The target was a DUF559 domain-containing protein from Rathayibacter, possibly one domain of it: MRVALVLAGVSGIEANVEIFHAGAFLGRVDLCIPSVRVIVEYHGDYHRVERDRWRRDRARIGRLRAAGYVVIELTGDDLADLPSVVAQVHAAIRR

The starting binder was an antibody Fv: VH: EVQLQQSGPELVKPGASVKVSCKASGYTFTDSSIYWVKQSHGKSLEWIGYIFPYDGETSYNQKFKGKATLTVDKSSSTAFMHLNSLTSEDSAVYYCARAYNTGSGAFDYWGQGTSVTVSS VL: DIVLTQSPASLAVSLGQRATISCKASQSLEDEDRQLLNWYQQKPGQPPKLLIYAASKRASAIPARFSGSGSGTDFTLNIHPVQEEDAATYYCQQVKEYGTTFGGGTKLEIK

Here is the predicted structure of the unmutated complex.
């Protein structure tokens, strides 16, 4: 996925990074474009079967959105349509 | 190479206002946040607030809401802190500091500080 | 607010010896296996300077004689061997919760 975004001309992508806002840790994310506050998160199928992990992920994403981040959440089905993912990222950057 | 150059000392009377500047150089101004910190004489450091120069988003320590207002001028790569209705309790050294929104959350570069003295 | 309590308030250490500075948090600073504590050095008349982030990671160009350790609520900054230029006040900072806070400081003197 990161490679597809780079090939589509998306710059400033950081992988597996910790996000800080107003001196507080909000969480670690899969991909981030920090300068425009865009995050791309991939949720594997195992997250759907673990209740506590699901709740922590919802709370984390809620904090990120409250801090002004656009969080694009992807599953395995979304990876079969990379052009759609790229379009979502571009729309979020241009917002 | 990274530098945050703050404006000079201020001596003001109670009830006045002051605007402290923080000019950034040596990096892309819109890539990181600017934090403001107060240090009263002989005391520890207090976070005042932050501003993200890319979009002007601010967040304040509740203690300083209504006291401090943070702004930026992207064209001059300068952050500003306006303090209003000054009292003797506002006398302190004020710092600006840089932190990226990703990575460590640490303040890796600091301005030299601006002394504000409020006297009657 | 997370309260950070530093001890001692001041200490005097002979050149070449070890200085040990404590920072205790009112609640755990751990989140996602990261310790959300930083250390700064401030010399008289100067701004603070970042020494340690994530409790134990040295910032760029910081000498190996500075080391951080600890987890949860108990953190330590060690300086060994202490050099003349290490005379300063040291502050811890938490970055876990909104409204980042600093410890009260520990003044190190070289005797």

The site centred on target residues Glu18 to Phe25, two strands joined by a turn at Ala22 and Gly23. Glu14, Val17, Arg28 and the stretch from Pro34 to Arg37 flanked it. The heavy chain (HC) covered the turn and reached Arg37, while the light chain (LC) lay against Phe20 and Phe25.

All structures and effects on binding were computed, and none was measured by experiment. Binder residues carry HC or LC and are numbered sequentially along each chain; residues without a prefix are the target's. Each mutant was compared with its parent, the best design up to that point.

## Mutant 1: CDR-H2 and CDR-L3

The swaps were HC p.Tyr54Gly/p.Glu57Asp and LC p.Tyr98Ala. HC Tyr54 had rested on Ser35 and Val36, HC Glu57 had formed a salt bridge with Arg37, and LC Tyr98 had touched Ala22. Given these swaps, the binder was predicted to bind better, and it became the parent.

HC Asp57 kept the salt bridge on a shorter side chain, HC Gly54 made no lasting contact, and LC Ala98 only grazed Ala24. Both tyrosines therefore seemed dispensable, though the contacts did not explain the gain.

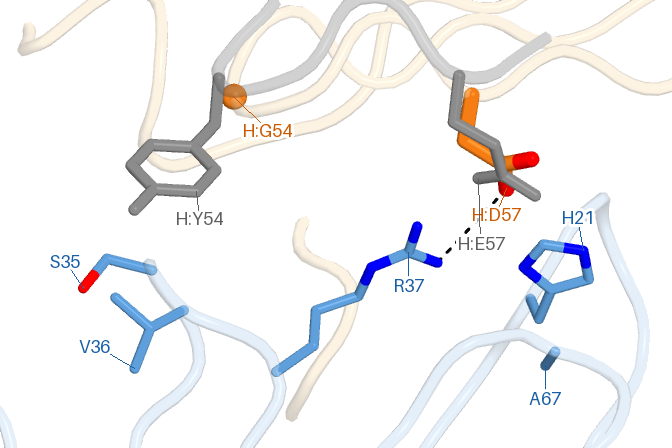
HC p.Glu57Asp/p.Tyr54Gly near His21, Ser35, Val36 and Arg37, with old side chains gray, new ones orange and target residues blue. Each close-up shows one of several predicted models, with close polar atoms joined by dashes; the discussion ignores those that don't recur across predictions.

## Mutant 2: CDR-H2, CDR-H3 and CDR-L3

This mutant combined HC p.Tyr50Phe/p.Phe52Tyr/p.Gly103Pro with LC p.Thr100Ile. HC Tyr50 had lain against His21 and Ala22, HC Phe52 against Arg37, and LC Thr100 against Gly23. HC Gly103 had shared a backbone hydrogen bond with Glu18. Predicted affinity fell sharply, and the parent was kept.

No reliable binding arrangement emerged. Proline lacks an amide hydrogen and restricts the backbone, so it may have upset the pairing with Glu18, but no swap was isolated.

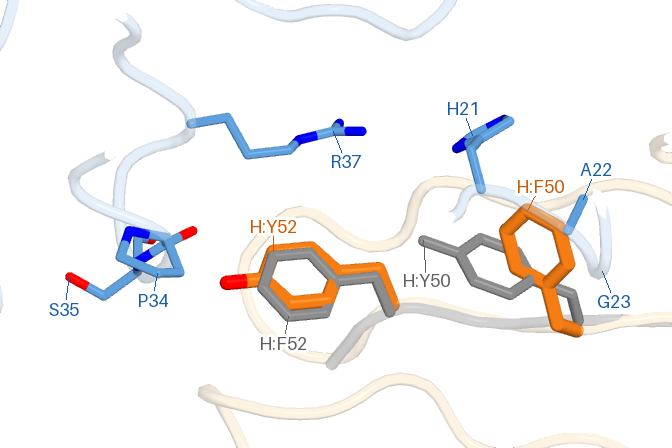
HC p.Phe52Tyr/p.Tyr50Phe overlaid on the parent's pose, beside His21, Ala22 and Arg37.

## Mutant 3: CDR-L1

LC p.Asp31Ala changed an acidic residue that sat against Phe25. The mutant gained affinity in the model and became the parent.

LC Ala31 still touched Phe25, and neighbouring LC Glu32 added a contact with Gly27. A methyl group probably suited the aromatic ring better than a carboxylate, which is costly to shield from water.

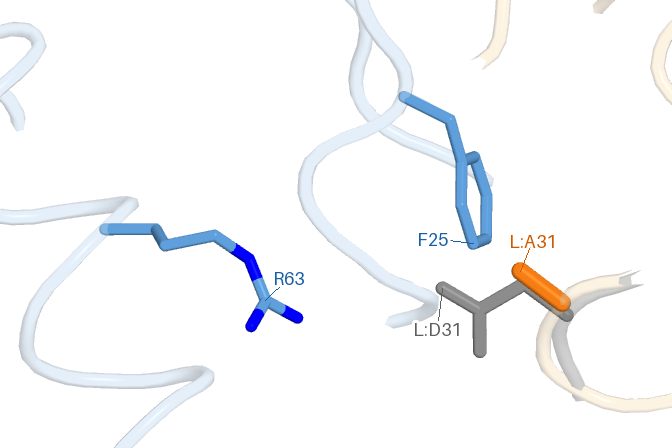
LC p.Asp31Ala with Phe25 and Arg63.

## Mutant 4: CDR-H2, CDR-H3 and CDR-L1

HC p.Tyr50Ile/p.Asn101His/p.Gly105Val came with LC p.Glu32Tyr. HC Tyr50 had covered His21 and Ala22, HC Asn101 had bonded backbone to backbone with Phe20, and HC Gly105 had brushed that residue. LC Glu32 had touched Phe25 and Gly27 and hydrogen-bonded to Arg28. The set appeared to impair predicted binding severely and was dropped.

The model could not place this binder with confidence. Crowding near Phe20 was one possibility, but the cause remained unresolved.

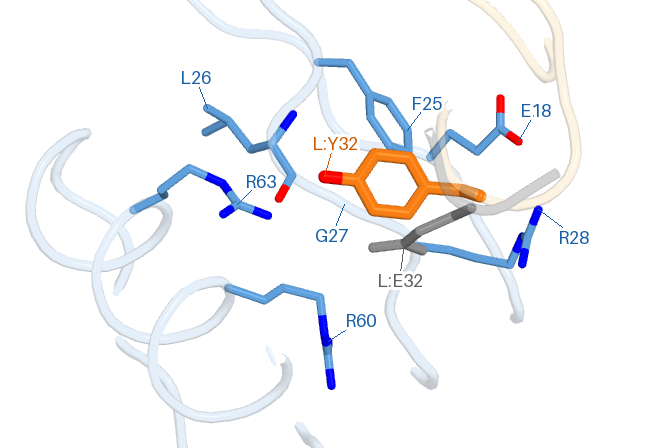
LC p.Glu32Tyr superposed on the parent's pose, near Phe25, Gly27 and Arg28.

## Mutant 5: CDR-H1, CDR-H3 and CDR-L3

The swaps were HC p.Tyr35Phe/p.Gly103Gln and LC p.Val95Tyr/p.Gly99Pro. HC Tyr35 had hydrogen-bonded to the backbone of Ala22 and Gly23, and HC Gly103 to that of Glu18. LC Val95 had touched Phe20 and paired with the Phe25 backbone, while LC Gly99 had skimmed Ala22. With these swaps, the binder was expected to bind far worse, so the parent stayed.

The complex had no dependable pose. Losing the HC Tyr35 hydroxyl or forcing a large ring against Phe20 could each have contributed.

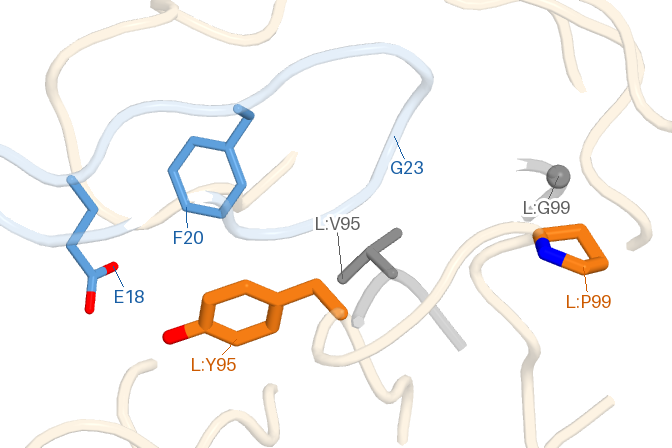
LC p.Val95Tyr/p.Gly99Pro with Glu18, Phe20 and Gly23.

## Mutant 6: CDR-H3, CDR-L1 and CDR-L3

HC p.Ser104Trp was joined by LC p.Leu36Val/p.Lys96Trp. HC Ser104 had just reached Phe20, LC Leu36 had spanned Phe20 and Phe25, and LC Lys96 had paired with the Phe25 backbone. Computed affinity dropped steeply, and the swaps were discarded.

HC Trp104 met Glu18 and Phe20, LC Trp96 added packing on Phe25, and HC Asn101 gained a hydrogen bond to Tyr69. However, LC Val36 no longer reached Phe25, HC Gly103 lost its bond to Glu18, and LC Glu32 lost contacts at Gly27 and Arg28. The added bulk may have displaced the loops from the strands.

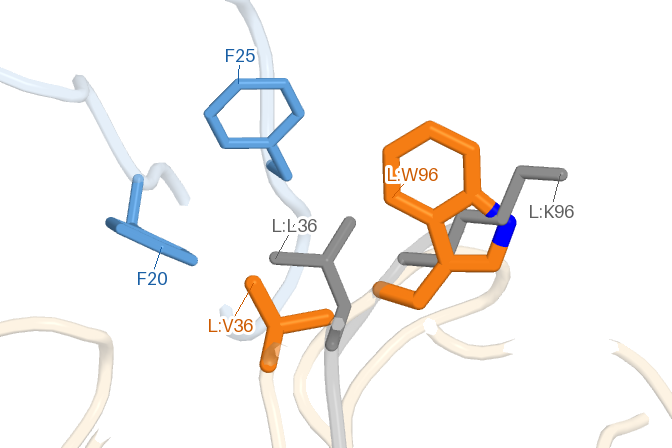
LC p.Lys96Trp/p.Leu36Val beside Phe20 and Phe25.

## Mutant 7: CDR-H3, CDR-L1 and CDR-L3

This mutant carried HC p.Tyr100Lys and LC p.Arg34Ile/p.Lys96Leu/p.Gly99Pro. LC Arg34 had formed a salt bridge with Glu18 but sat close to the like charge of Arg28. LC Lys96 had bonded to the Phe25 backbone, LC Gly99 had grazed Ala22, and HC Tyr100 had made no lasting contact. The mutant was predicted to gain affinity and became the parent.

LC Ile34 nestled against Glu18, Phe25 and Arg28, LC Leu96 kept the backbone bond, and HC Asp57 gained a hydrogen bond to His21. HC Lys100 and LC Pro99 stayed clear of the target. Nonpolar packing and relief of repulsion plausibly outweighed the lost salt bridge, although the credit belonged to all four swaps together.

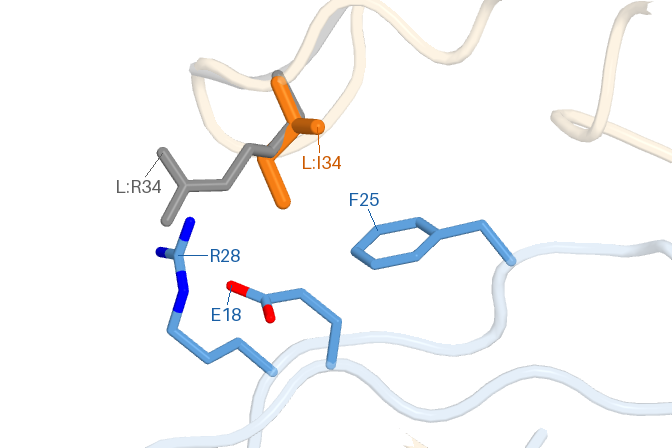
LC p.Arg34Ile among Glu18, Phe25 and Arg28.

## Mutant 8: CDR-H2, CDR-H3 and CDR-L1

The swaps were HC p.Tyr50Asn/p.Asp57Ala/p.Thr102Asn and LC p.Glu32Asp. HC Tyr50 had covered His21 and Ala22, and HC Asp57 had bonded to His21 and Arg37. HC Thr102 had hydrogen-bonded to Glu14 while touching Val17 and Pro34, and LC Glu32 had reached Phe25, Gly27 and Arg28. The combination appeared to weaken modelled binding greatly and was set aside.

All three new HC residues made only glancing contacts, and LC Asp32 retained just Phe25. HC Tyr35 let go of Ala22, and HC Asn101 lost its bond to Phe20. New contacts from HC Ser59 and HC Ser104 apparently could not offset so many losses.

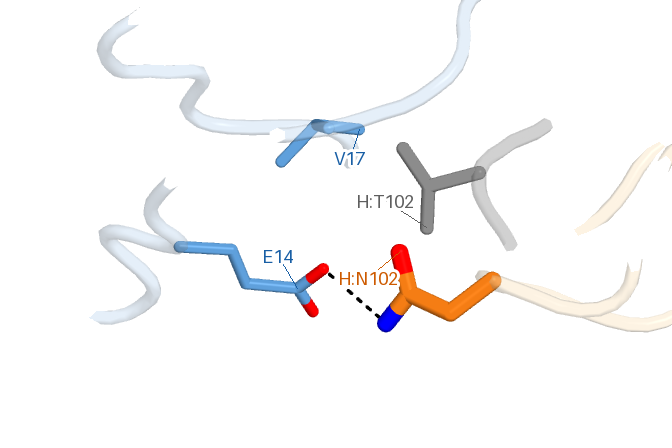
HC p.Thr102Asn near Glu14 and Val17, with the parent laid onto the mutant's pose.

## Mutant 9: CDR-L2

LC p.Lys57Asn replaced a residue with no regular target contact. With this swap, the binder was expected to bind about as well, and the parent was retained.

LC Asn57 also stayed off the target, which probably explained why removing the charge mattered little.

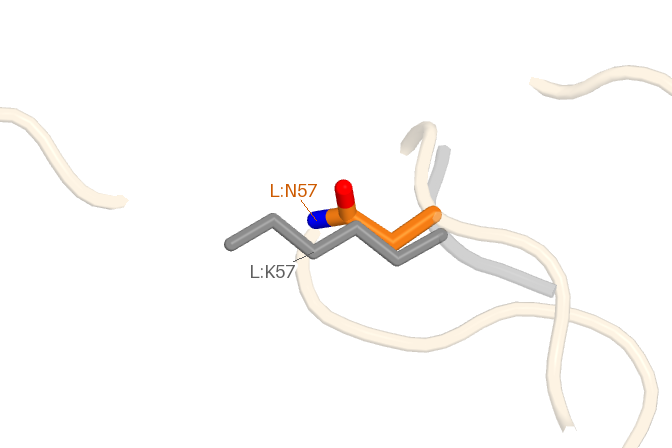
LC p.Lys57Asn, with no target residue close enough to draw.

## Mutant 10: CDR-L1

LC p.Gln35Asn shortened a side chain that had not engaged the target. Predicted affinity roughly matched that of the parent, which stayed.

LC Asn35 made no contact either, although both its neighbours in the chain touched Phe25. It presumably faced away from the site.

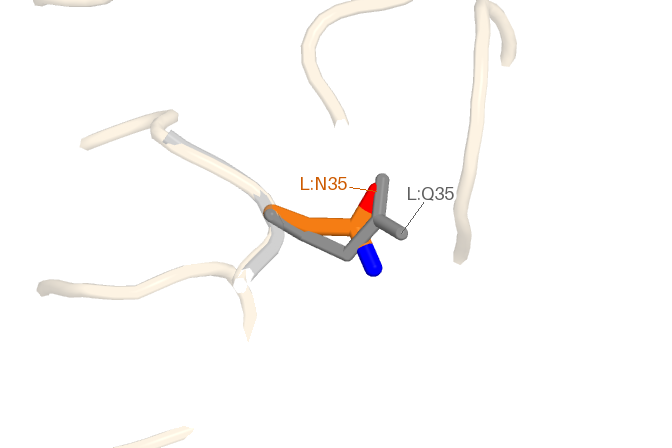
LC p.Gln35Asn, with no target residue within drawing range.

## Mutant 11: CDR-H1, CDR-H3 and CDR-L3

HC p.Tyr35His/p.Gly105Phe was paired with LC p.Glu97Leu. HC Tyr35 had packed and hydrogen-bonded at Ala22 and Gly23. HC Gly105 had lightly touched Phe20, as LC Glu97 had Gly23 and Ala24. The mutant lost much of its computed affinity and was not kept.

HC His35 only brushed Gly23, and LC Leu97 only Ala24. HC Phe105 settled against Phe20 and Gly23, and HC Tyr50 gained a hydrogen bond to His21. Histidine was probably too short to bond to the turn, though the other swaps may have shared the blame.

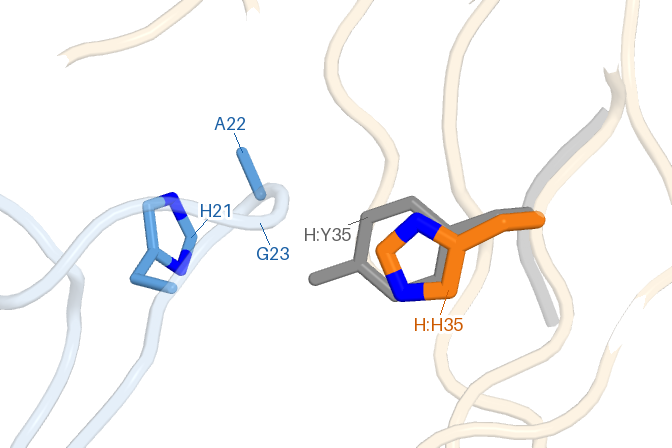
HC p.Tyr35His beside His21, Ala22 and Gly23.

## Mutant 12: CDR-L1

LC p.Glu32Leu changed the residue that touched Phe25 and Gly27 and hydrogen-bonded to Arg28. The swap appeared to have little effect on predicted binding and was not adopted.

LC Leu32 lay against Phe25 and Arg28 without the hydrogen bonds. Either packing made up for them or they had contributed little.

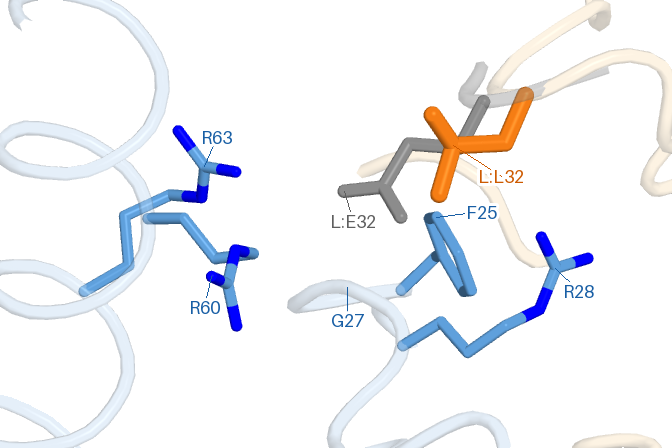
LC p.Glu32Leu near Phe25, Gly27 and Arg28.

## Mutant 13: all HC loops and CDR-L1

The swaps were HC p.Tyr35Leu/p.Tyr50Phe/p.Thr102Tyr and LC p.Ala31Val. HC Tyr35 had bonded to the turn, HC Tyr50 had covered His21 and Ala22, HC Thr102 had bonded to Glu14, and LC Ala31 had touched Phe25. So changed, the binder was predicted to bind far worse, and the parent stood.

HC Phe50 and LC Val31 preserved the old contacts. HC Leu35 scarcely reached the turn, and HC Tyr102 touched Glu14, Val17 and Pro34 without a hydrogen bond. HC Asp57 lost its bond to His21, and LC Glu32 slipped off Phe25 and Gly27. The missing polar anchors were a plausible cause.

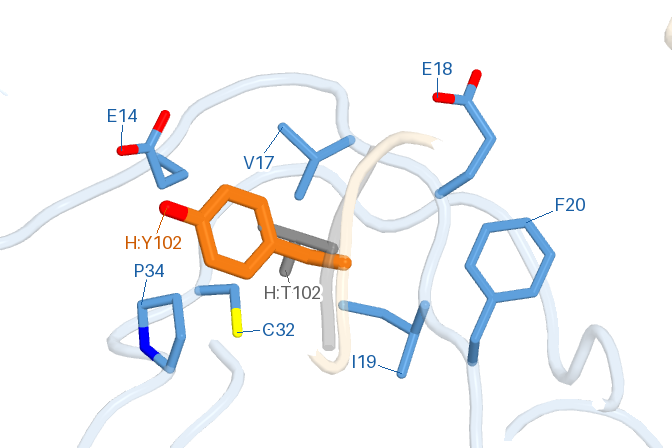
HC p.Thr102Tyr with Glu14, Val17 and Pro34.

## Mutant 14: CDR-H3

HC p.Gly103Leu added a side chain where the backbone had paired with Glu18. Modelled affinity decreased markedly, and the swap was rejected.

HC Leu103 made no lasting contact. The bonds from HC Asn101 to Phe20, HC Thr102 to Glu14 and HC Asp57 to His21 also vanished, while HC Ser104 bonded to Glu18 and HC Tyr50 to His21. A branched, nonpolar group beside two target glutamates seemed to have shifted the loop.

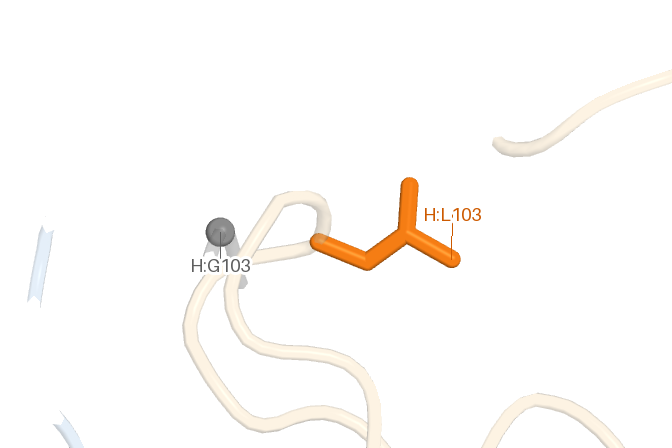
HC p.Gly103Leu, with the parent laid onto the mutant's pose and no target residue near enough to draw.

## Mutant 15: all HC loops and CDR-L1

HC p.Asp31Ser/p.Tyr50Asp/p.Asn101Arg came with LC p.Glu32Gly. HC Asp31 had grazed Ser35, HC Tyr50 had covered His21 and Ala22, and HC Asn101 had paired with Phe20. LC Glu32 had engaged Phe25, Gly27 and Arg28. The mutant was predicted to keep roughly the affinity of the parent, which remained in place.

HC Ser31 and LC Gly32 left the interface, HC Asp50 skimmed the turn, and the bonds from HC Tyr35 to Ala22 and HC Asp57 to His21 were lost. HC Arg101 kept the Phe20 pairing and bonded to the Pro34 backbone, albeit near the like charge of Arg37. LC Asp33 gained a salt bridge with Arg28. Gains and losses may have cancelled.

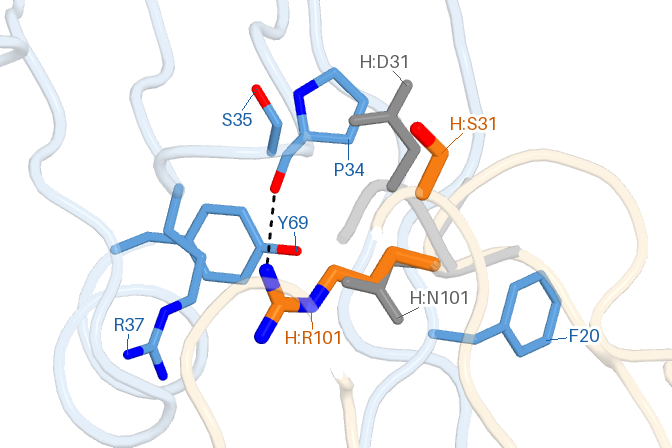
HC p.Asn101Arg/p.Asp31Ser near Phe20, Pro34, Ser35 and Arg37.

## Mutant 16: CDR-H3

HC p.Gly103Arg altered the backbone partner of Glu18. It appeared to leave computed binding essentially unchanged, and the parent was kept.

HC Arg103 preserved the backbone bond and added a salt bridge with Glu14. Size alone therefore could not explain the leucine result. A flexible, positive side chain apparently fitted this acidic patch, though without net benefit.

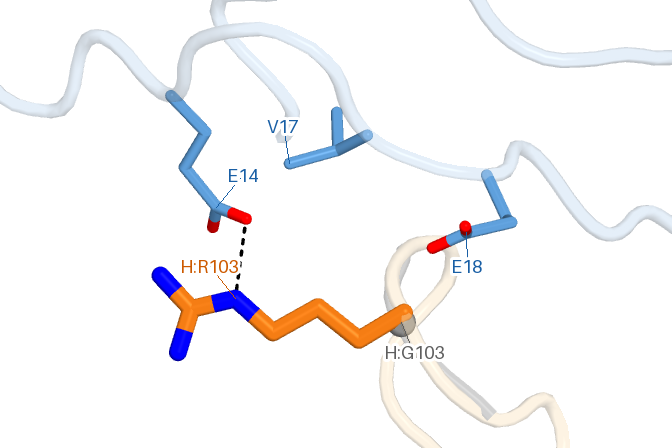
HC p.Gly103Arg with Glu14, Val17 and Glu18.

## The final design and what the target favored

Mutant 7 was the best overall, carrying HC p.Tyr54Gly/p.Glu57Asp/p.Tyr100Lys and LC p.Asp31Ala/p.Arg34Ile/p.Lys96Leu/p.Tyr98Ala/p.Gly99Pro. It was predicted to bind far better than the start, with a confidently modelled interface.

Its sequence was: VH: EVQLQQSGPELVKPGASVKVSCKASGYTFTDSSIYWVKQSHGKSLEWIGYIFPGDGDTSYNQKFKGKATLTVDKSSSTAFMHLNSLTSEDSAVYYCARAKNTGSGAFDYWGQGTSVTVSS VL: DIVLTQSPASLAVSLGQRATISCKASQSLEAEDIQLLNWYQQKPGQPPKLLIYAASKRASAIPARFSGSGSGTDFTLNIHPVQEEDAATYYCQQVLEAPTTFGGGTKLEIK

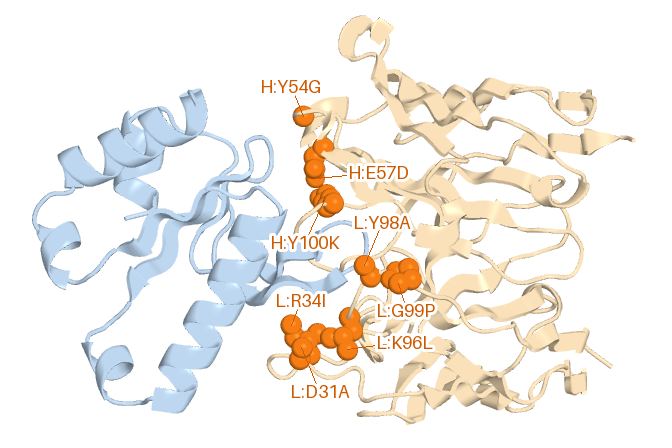
The final complex, with the target pale blue, the binder pale orange and side chains that differ from the start as orange spheres.

The predictions favored preserving backbone pairing along the target's strands: HC 101 with Phe20, HC 103 with Glu18, and LC 95 and LC 96 with Phe25. Around Phe20 and Phe25 they favored modest nonpolar side chains, namely LC Ala31, Ile34, Leu36 and Val95. Of these, only the alanine was tested alone.

At the polar anchors, they favored HC Tyr35 against the turn, HC Thr102 beside Glu14, and the acidic HC Asp55 and Asp57 at Arg37. Every mutant replacing HC Tyr35 or HC Thr102 fared far worse, though always with other swaps present. LC 32, LC 35 and LC 57 tolerated the single swaps tried, and HC Tyr50 could be replaced in one combination.

The predictions argued against a carboxylate at LC 31 and against leucine at HC 103, where glycine or arginine served. More tentatively, they argued against a positive charge at LC 34 beside Arg28, and against extra bulk at HC 104, HC 105 or LC 95, where it might disturb the backbone pairing.